# Fitting an antibody to a YHS domain protein

How can an antibody grip a surface where oily side chains lie among charged ones? Burying hydrophobic groups is favorable, but burying a charge or a backbone amide costs energy unless a new partner replaces the displaced water. The target here, a YHS domain-containing protein from Verrucomicrobiae, poses this problem across helices, strands and loops.

Target sequence: MMKTTITLLTTIFLASCAATASSSAATKPYTKSTCAVTDNKLGSMGSPVTKVYDGQEVKFCCKPCVAKFEKNPRKYLAKIR

Starting antibody Fv: VH: QVQLVQSGAEVKKPGSSVKVSCKASGGTFGIYRISWVRQAPGQGLEWMGWINPIFRRLNYAQKFQGRVIITADESSNTAYMELNSLKSEDTAVYYCAKTYVFITDPDGDSPPYALSIWGQGTMVTVSS VL: DIVLTQTPLSLPVSLGDQASISCRSSQSLLYSNGNNYLHWYLQKPGQSPKLLIYKATNRASGVPDRFSGSGSGTDFTLKISRVEAEDLGVYFCSQMYPDLPQTFGAGTKLELK

Predicted starting complex, target first:
């Protein structure tokens, strides 16, 4: 399907906006080795918790960190932006 | 608790542009999309696109690609929809709406992938 | 795009009647997690649309239990067991199947005979 080709061309023209948004065609991986909320290494507190929010993968060291992130996501964007 | 408050009605000439604002009141942007939907007089609803300001994702309906620009300003908790090269058939009420985008509803109470909260609408009239 | 076909387009009723509105989708709206991403909205005259039913069967907060949604896959129904004056307006079905463009049915106007 040619959806991604058309979408990619459009996003280049939007680079001057306050929010640079990308196409939601594929899930973006979480690339950090630590929890999105804490500095704990993923796996150090048991199996990491993985969530996908509108095509963005985010990983957490524990379930309470998921709740913390969801309540105030702006606070924890450093590892996903 | 969060309300979406839109900018006021506009009268525009063909060939011009309009930019409608949608401010989240009573809170900040969360992990949800702001979607834009329009309704021509006496007609149904037509999706235009969405932006997720937190995760910096957006998508445009194919019909509006090349004419619509959707943006957000996180510092003011305001999303914007700009429609260029206006024509008389663009005369419509323009709505913003909040959309939860989880495959699994983490709270159990949120209606995922639904337009749960709507702005009051902005009438845009395009006439000579 | 997924086409949603609503029938009827106009539904004249008397207060206290049962009302039934159909929405048929050109593609299955049943996702791999078992959810149908089909929603119902009511737009009263001069107002924004308001969510009534999400994921085919779930009533939104504050929606009376006289409203019920049913169906799966391609065929969906909204029922009102006893129509009240506050129920009059235009009903839209809508789909937001994950990663596809959102679409709406044409609407069903619920009006007094």
């Amino acid at each position: 399907m040619m959806k991604t080709t058309i979408t990619l061309l459009t996003t280049i023209f939007l680079a001057s906006c306050a929010a640079t948004a990308s196409s939601s065609a594929a899930t973006k991986p979480y690339t950090k080795s630590t929890c999105a909320v804490t500095d704990n290494k993923l796996g150090s507190m048991g199996s990491p918790v993985t969530k996908v929010y509108d095509g963005q993968e985010v990983k957490f060291c524990c379930k309470p960190c998921v709740a913390k992130f969801e309540k105030n996501p702006r606070k924890y964007l450093a590892k996903i932006r | 608790q969060v309300q979406l408050v839109q900018s006021g009605a506009e009268v525009k000439k063909p060939g011009s542009s309009v930019k409608v604002s949608c401010k989240a009141s009573g809170g900040t942007f969360g992990i949800y999309r702001i979607s834009w939907v329009r309704q021509a007089p006496g007609q149904g609803l037509e999706w235009m696109g969405w932006i997720n300001p937190i995760f910096r994702r957006l998508n445009y309906a194919q019909k509006f690609q090349g004419r619509v620009i959707i943006t957000a300003d996180e510092s003011s908790n305001t999303a914007y929809m700009e429609l260029n090269s206006l024509k008389s058939e663009d005369t419509a009420v323009y709505y913003c709406a909040k959309t939860y985008v989880f495959i699994t509803d983490p709270d159990g109470d949120s209606p995922p992938y639904a337009l749960s909260i709507w702005g009051q609408g902005t009438m845009v009239t395009v006439s000579s | 795009d997924i086409v949603l076909t609503q029938t009827p387009l106009s539904l004249p009723v008397s207060l206290g009647d049962q009302a039934s509105i159909s929405c048929r989708s050109s593609q299955s709206l049943l996702y791999s997690n078992g959810n149908n991403y089909l929603h119902w909205y009511l737009q009263k005259p001069g107002q924004s649309p308001k969510l009534l039913i999400y994921k085919a069967t779930n009533r939104a907060s504050g929606v009376p239990d006289r409203f019920s949604g049913s169906g799966s896959g391609t065929d969906f129904t909204l029922k009102i067991s006893r129509v009240e004056a506050e129920d009059l307006g235009v009903y839209f079905c809508s789909q937001m199947y994950p990663d596809l463009p959102q679409t709406f049915g044409a609407g069903t106007k619920l009006e007094l005979k």

Structures and binding effects alike are model predictions, so experiments could show something different. Antibody residues are marked HC (heavy chain) or LC (light chain) and numbered sequentially along each chain; unmarked residues belong to the target. Each mutant is made from, and compared with, the best design so far, called the template.

## HC F55W and HC V101T

What happens when CDR-H2 gets a larger ring and CDR-H3 a hydroxyl? The mutant underperforms in silico. In the template, HC F55 nestles among Y53, Q56, F69 and I80, while HC V101 touches D54. Tryptophan may be too bulky for that largely hydrophobic patch, but the mutant cannot be placed reliably, and either edit could be responsible.

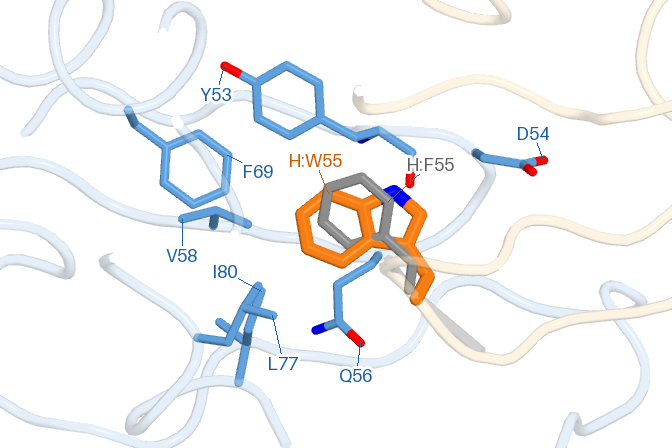
HC F55W overlaid on the template pose near Y53, F69 and I80, with the old side chain gray, the new one orange and target residues blue. Dashes in these pictures mark polar contacts in a single prediction; the text counts only contacts that most of the models share.

## HC F55P and HC N59K

Can proline replace the ring while a nearby asparagine becomes lysine? The predicted loss is large. HC N59 only grazes S24, whereas HC F55 is well engaged. With no trustworthy pose, we can only infer that proline leaves the patch uncovered and may distort CDR-H2.

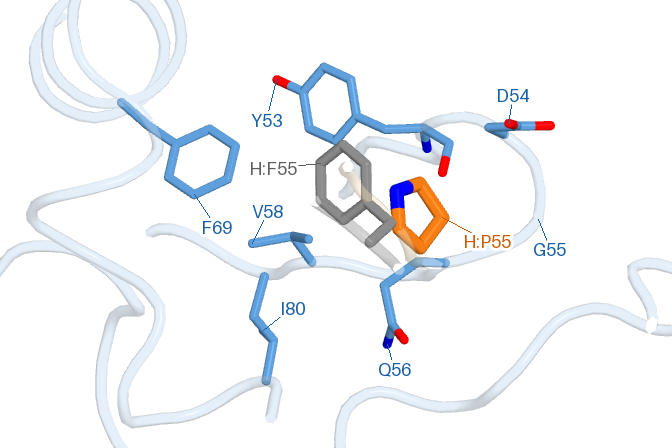
HC F55P overlaid on the template pose near Y53, Q56, F69 and I80.

## HC T28S and HC F55Y

Are two conservative edits tolerated? This mutant ranks far lower, and its placement is uncertain. HC T28, in CDR-H1, merely brushes R74, which makes HC F55Y the likelier cause: its hydroxyl may be buried without a partner.

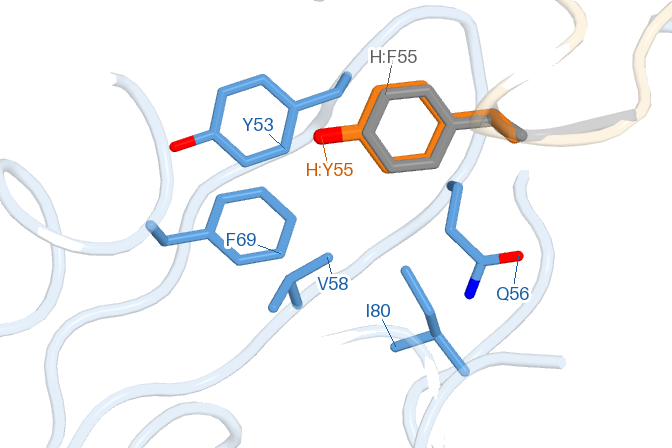
HC F55Y overlaid on the template pose near Y53, F69 and I80.

## HC F55R and HC R56E

How do opposite charges fare side by side in CDR-H2? The predicted effect is negative. HC R55 still touches Y53 and hydrogen-bonds to the backbone of Y53 and D54, but gives up Q56, F69 and I80. HC R56 lay against the like-charged R81 and made a backbone bond with S22; glutamate finds no lasting partner. The shifted pose adds bonds to V52 and D54, which apparently cannot offset these losses and the broken backbone bonds from HC P53 and HC I54 to R81.

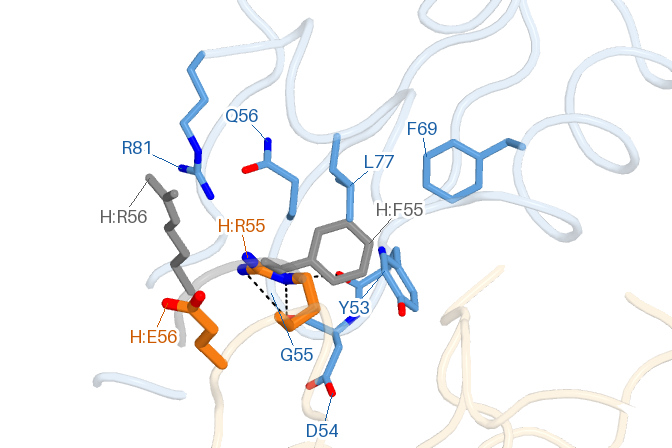
HC F55R and HC R56E near Y53, D54, F69 and R81.

## HC F102M and HC L115F

What if CDR-H3 loses one phenylalanine and acquires another? The mutant outperforms in silico and becomes the template. HC F102 rested against Y53; in the new pose, HC M102 instead uses its backbone to hydrogen-bond with D54. A flexible side chain may let the main chain settle closer. HC 115 stays clear of the target, though it could help indirectly.

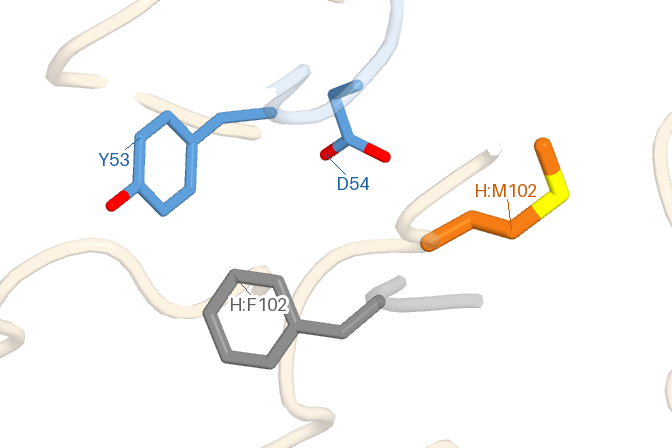
HC F102M beside Y53 and D54.

## HC T28R, HC Y100D and LC D99S

Does redistributing charge over three loops matter? The ranking is essentially unchanged, so the template stays. HC R28 touches R74, at the price of pairing like charges. HC D100 loses the tyrosine's faint contact with E70, and LC 99 makes no persistent contact either way. These changes may be minor, or balanced by new contacts from HC W50 and HC R57 to S22, S23 and S24.

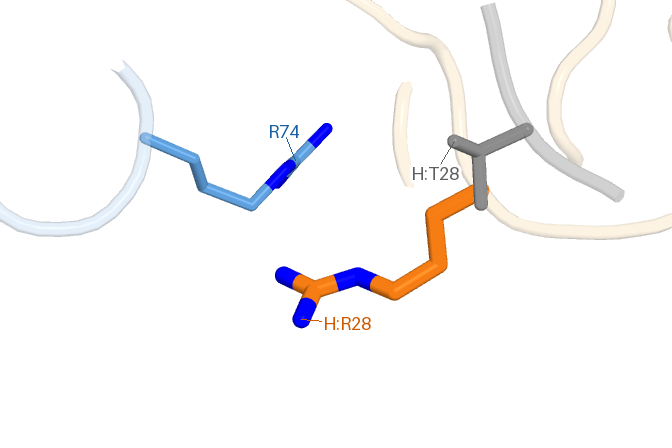
HC T28R beside R74, with the template overlaid on the mutant pose.

## HC R33K and HC D107W

What comes of a lysine in CDR-H1 and a tryptophan in CDR-H3? A large predicted loss follows. HC K33 keeps the salt bridge to D54 but lacks the arginine's snug contact with it. HC W107 reaches V49, K51 and K63, which the aspartate did not, and HC D109 pairs with K51. Meanwhile, HC I54 leaves L77 and HC R57 loses its bond to G55. New contacts at the edge may be poor compensation for loosening the center.

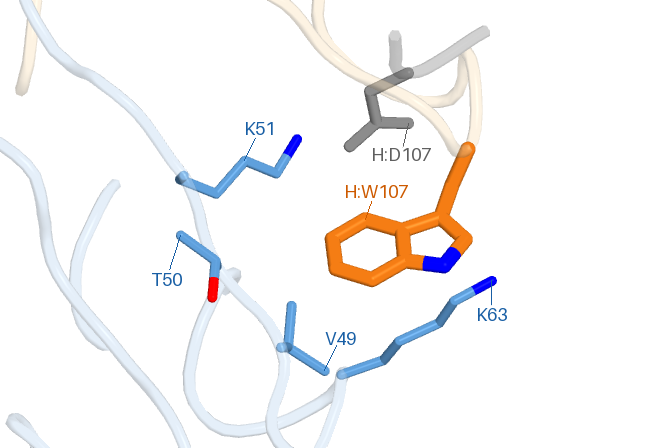
HC D107W near V49, K51 and K63, with the template overlaid on the mutant pose.

## HC N52G, HC R57M and HC V101R

Can CDR-H2 spare two polar side chains if CDR-H3 gains an arginine? The mutant underperforms badly in silico. In the template, HC N52 hydrogen-bonds to D54, HC R57 bonds to the backbone of D54 and G55, and HC V101 sits against Y53 and D54. No dependable pose emerges, but glycine and methionine cannot supply those side-chain bonds, and arginine may crowd the valine's place.

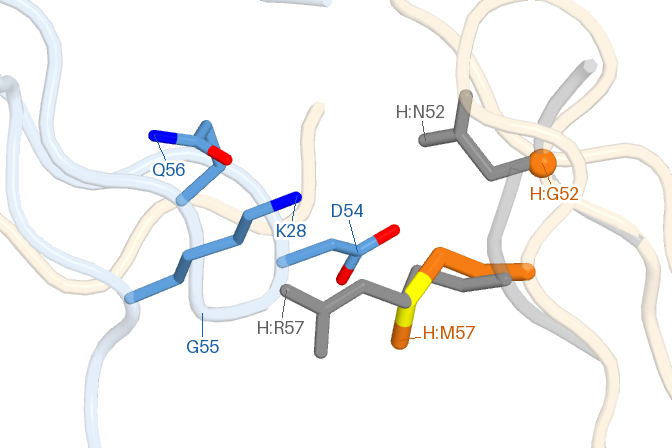
HC R57M and HC N52G overlaid on the template pose near D54 and G55.

## HC F55S and HC Y100K

How does a serine in CDR-H2 do alongside a lysine in CDR-H3? The predicted effect is strongly negative, and the binding geometry is unresolved. HC Y100 only skims E70 and was replaced earlier with no net penalty. Suspicion therefore falls on serine, which is probably too small and polar to cover F69 and I80.

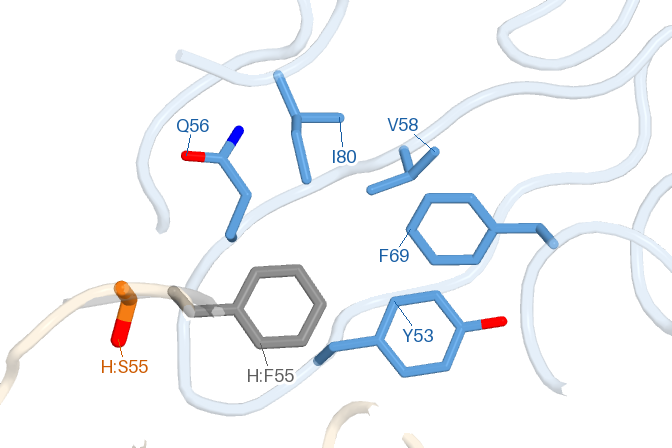
HC F55S overlaid on the template pose near Y53, F69 and I80.

## HC I31Y and HC R33W

Does CDR-H1 suit two aromatic rings? The mutant ranks much lower and yields no credible pose. HC I31 fits against Y53, E70 and P73, where tyrosine may be too large. Tryptophan also cannot reproduce the salt bridge from HC R33 to D54.

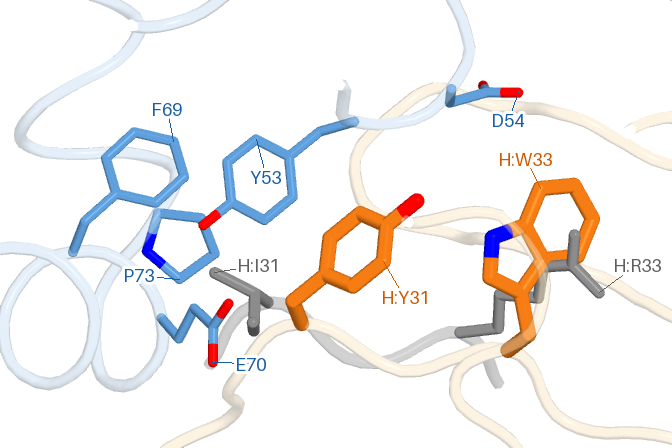
HC I31Y and HC R33W near Y53, D54, E70 and P73.

## HC V101I, HC M102A and HC D105M

What do three nonpolar replacements do to CDR-H3? They bring a predicted loss. HC I101 keeps the valine's contacts, and HC M105 makes a backbone bond with T50, where aspartate only brushed K51. HC A102 touches Y53 but no longer bonds to D54. That may outweigh the gains, which also include HC Y100 engaging K51 and E70, and HC E74 pairing with R74.

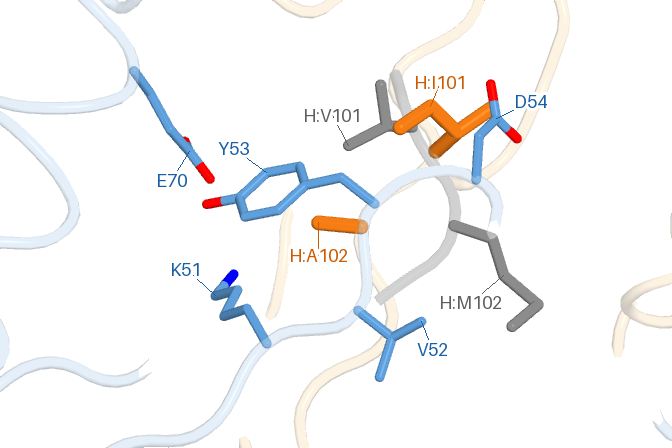
HC M102A and HC V101I near Y53 and D54, with the template overlaid on the mutant pose.

## HC F55Y and HC R56S

How does tyrosine fare when its neighbor becomes serine? The mutant ranks far lower, with no reliable placement. Serine removes a likely repulsion with R81, but also the long side chain that lay against it. Both mutants carrying HC F55Y fare badly, strengthening the suspicion that its hydroxyl does not fit.

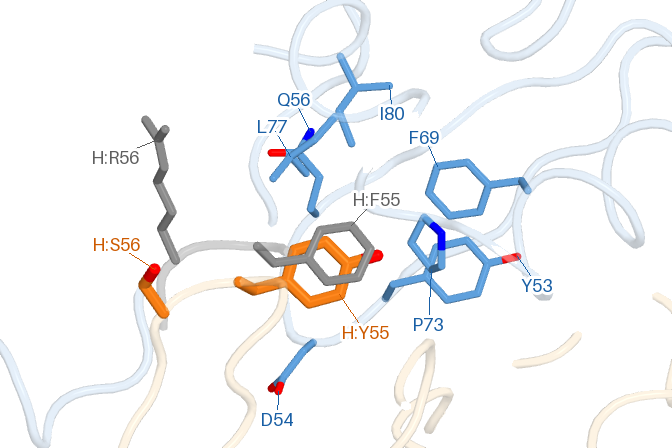
HC F55Y and HC R56S near Y53, F69, L77 and I80.

## HC D109T, HC P111S and LC P98G

What happens when CDR-H3 and CDR-L3 each shed a proline, and an aspartate goes too? The predicted effect is positive, and this mutant is the new template. None of these positions holds the target before or after, so their own contacts cannot explain it. Freer loops may permit the shifted pose, in which HC I31 reaches F69 and HC R57 trades its bond to G55 for a salt bridge with D54, although the like-charged LC D99 also approaches D54.

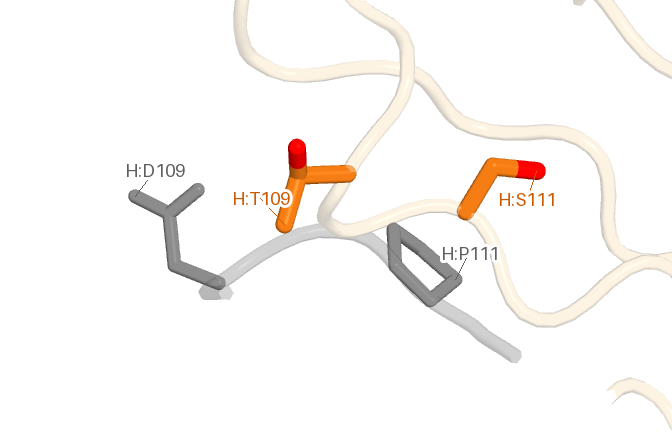
HC D109T and HC P111S, with the template overlaid on the mutant pose and no target residue close enough to draw.

## HC D105T and LC M96F

What about threonine in CDR-H3 with phenylalanine in CDR-L3? The pair gives a predicted gain and is carried forward. HC T105 leans on K51, where aspartate had no stable contact, while LC 96 remains off the target. HC V101 regains Y53, HC M102 recovers its bond to the D54 backbone, and framework residue HC E74 bonds to R74. The HC I31 contact with F69 and the HC R57 salt bridge disappear, but LC D99 withdraws from D54. Better seating of CDR-H3 is a plausible explanation.

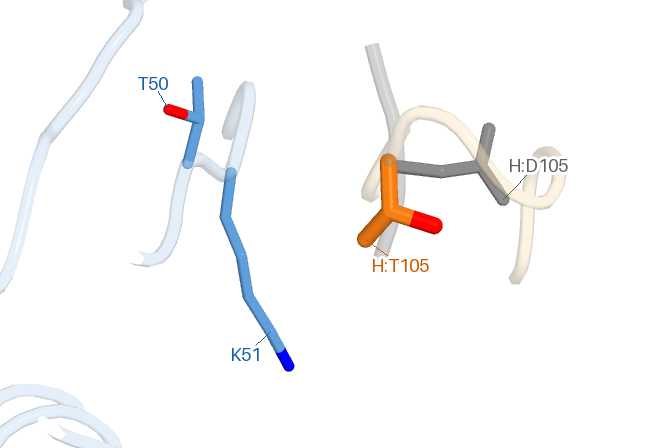
HC D105T beside T50 and K51.

## HC T28V and HC I103K

Can CDR-H1 turn greasier while CDR-H3 takes on a positive charge? The mutant underperforms by a wide margin in silico. HC V28 gains only glancing contact with K71 and N72. HC I103 lay against K51 and Y53, but lysine moves to V52, perhaps repelled by K51. HC V101 loses Y53 and HC M102 loses its bonds to D54, suggesting that the loop is unseated.

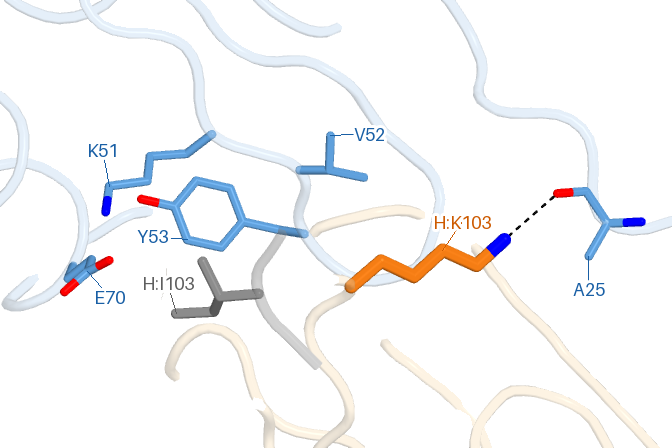
HC I103K near K51, V52 and Y53.

## HC I54T and HC T104V

What if CDR-H2 becomes more polar and CDR-H3 less so? The mutant ranks lower. HC V104 preserves the threonine's backbone bond with V52. HC T54 keeps P73 and the backbone bond to R81 but loses R74 and L77, so reduced hydrophobic contact with this helix is the likelier cause.

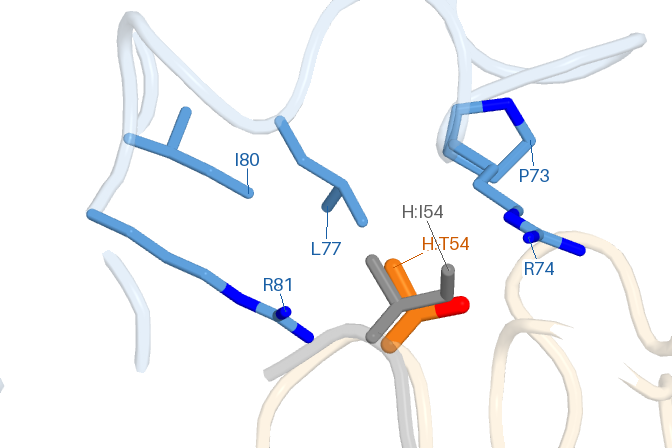
HC I54T near P73, R74, L77 and R81.

## HC T28K and HC F55R

How do added positive charges in CDR-H1 and CDR-H2 perform? The predicted loss is severe, and the pose is uncertain. HC T28 has no regular partner in this template. Arginine at HC 55 probably again fails to replace the ring's contacts with F69 and I80.

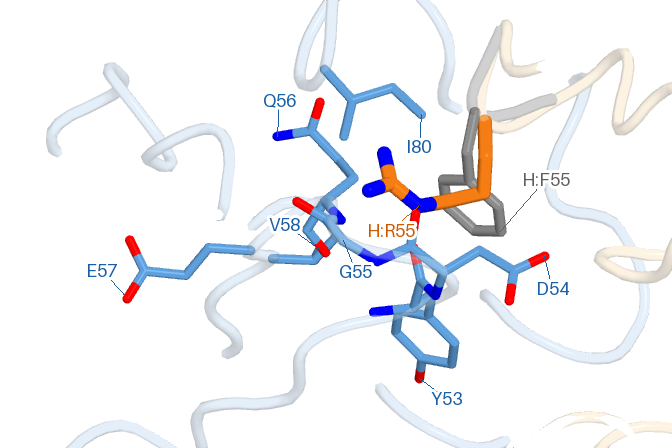
HC F55R overlaid on the template pose near Y53, Q56 and I80.

## HC I54Y and HC R56N

Can tyrosine and asparagine flank HC F55? This mutant ranks far below the template. HC Y54 retains R74 and L77 but loses P73 and the bond to R81, and HC N56 lets go of R81 too. HC F55 slips off F69, HC I31 off E70 and HC V101 off Y53, as though the larger ring displaces the antibody.

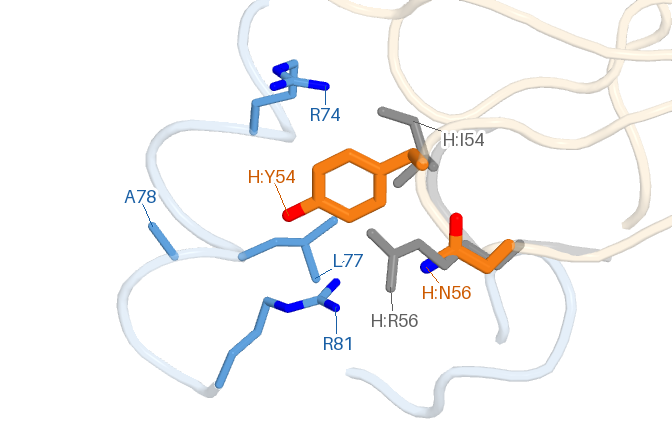
HC I54Y and HC R56N near R74, L77 and R81, with the template overlaid on the mutant pose.

## What this target wants

The best design combines HC F102M, HC D105T, HC D109T, HC P111S, HC L115F, LC M96F and LC P98G. It ranks far higher than the start, with a confidently predicted interface.

Final sequence: VH: QVQLVQSGAEVKKPGSSVKVSCKASGGTFGIYRISWVRQAPGQGLEWMGWINPIFRRLNYAQKFQGRVIITADESSNTAYMELNSLKSEDTAVYYCAKTYVMITTPDGTSSPYAFSIWGQGTMVTVSS VL: DIVLTQTPLSLPVSLGDQASISCRSSQSLLYSNGNNYLHWYLQKPGQSPKLLIYKATNRASGVPDRFSGSGSGTDFTLKISRVEAEDLGVYFCSQFYGDLPQTFGAGTKLELK

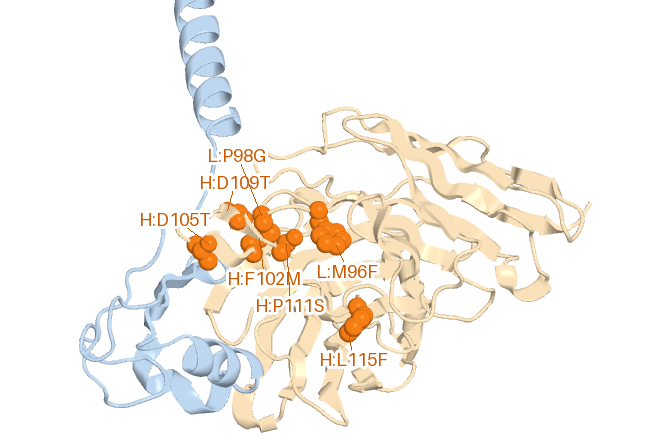
The final complex, with the target pale blue, the antibody pale orange and side chains that differ from the start as orange spheres.

The heavy chain carries the interface. The predictions favor phenylalanine at HC 55, against Y53, F69 and I80, supported by isoleucines at HC 31 and HC 54 along the neighboring helical surface. Around D54, they favor keeping the salt bridge from HC R33 and the hydrogen bonds from HC N52 and HC R57. R81 is held by the CDR-H2 backbone and HC E74.

In CDR-H3, they favor uncharged side chains along the K51 to Y53 strand (HC V101, HC M102, HC I103 and HC T105), with backbone bonds from HC 102 to D54 and HC 104 to V52. Changes away from the interface may help this loop settle.

The predictions argue against replacing HC F55, resizing the isoleucines, stripping D54 of its partners or putting lysine at HC 103. Because every mutant combines edits, each of these single-position preferences remains an inference.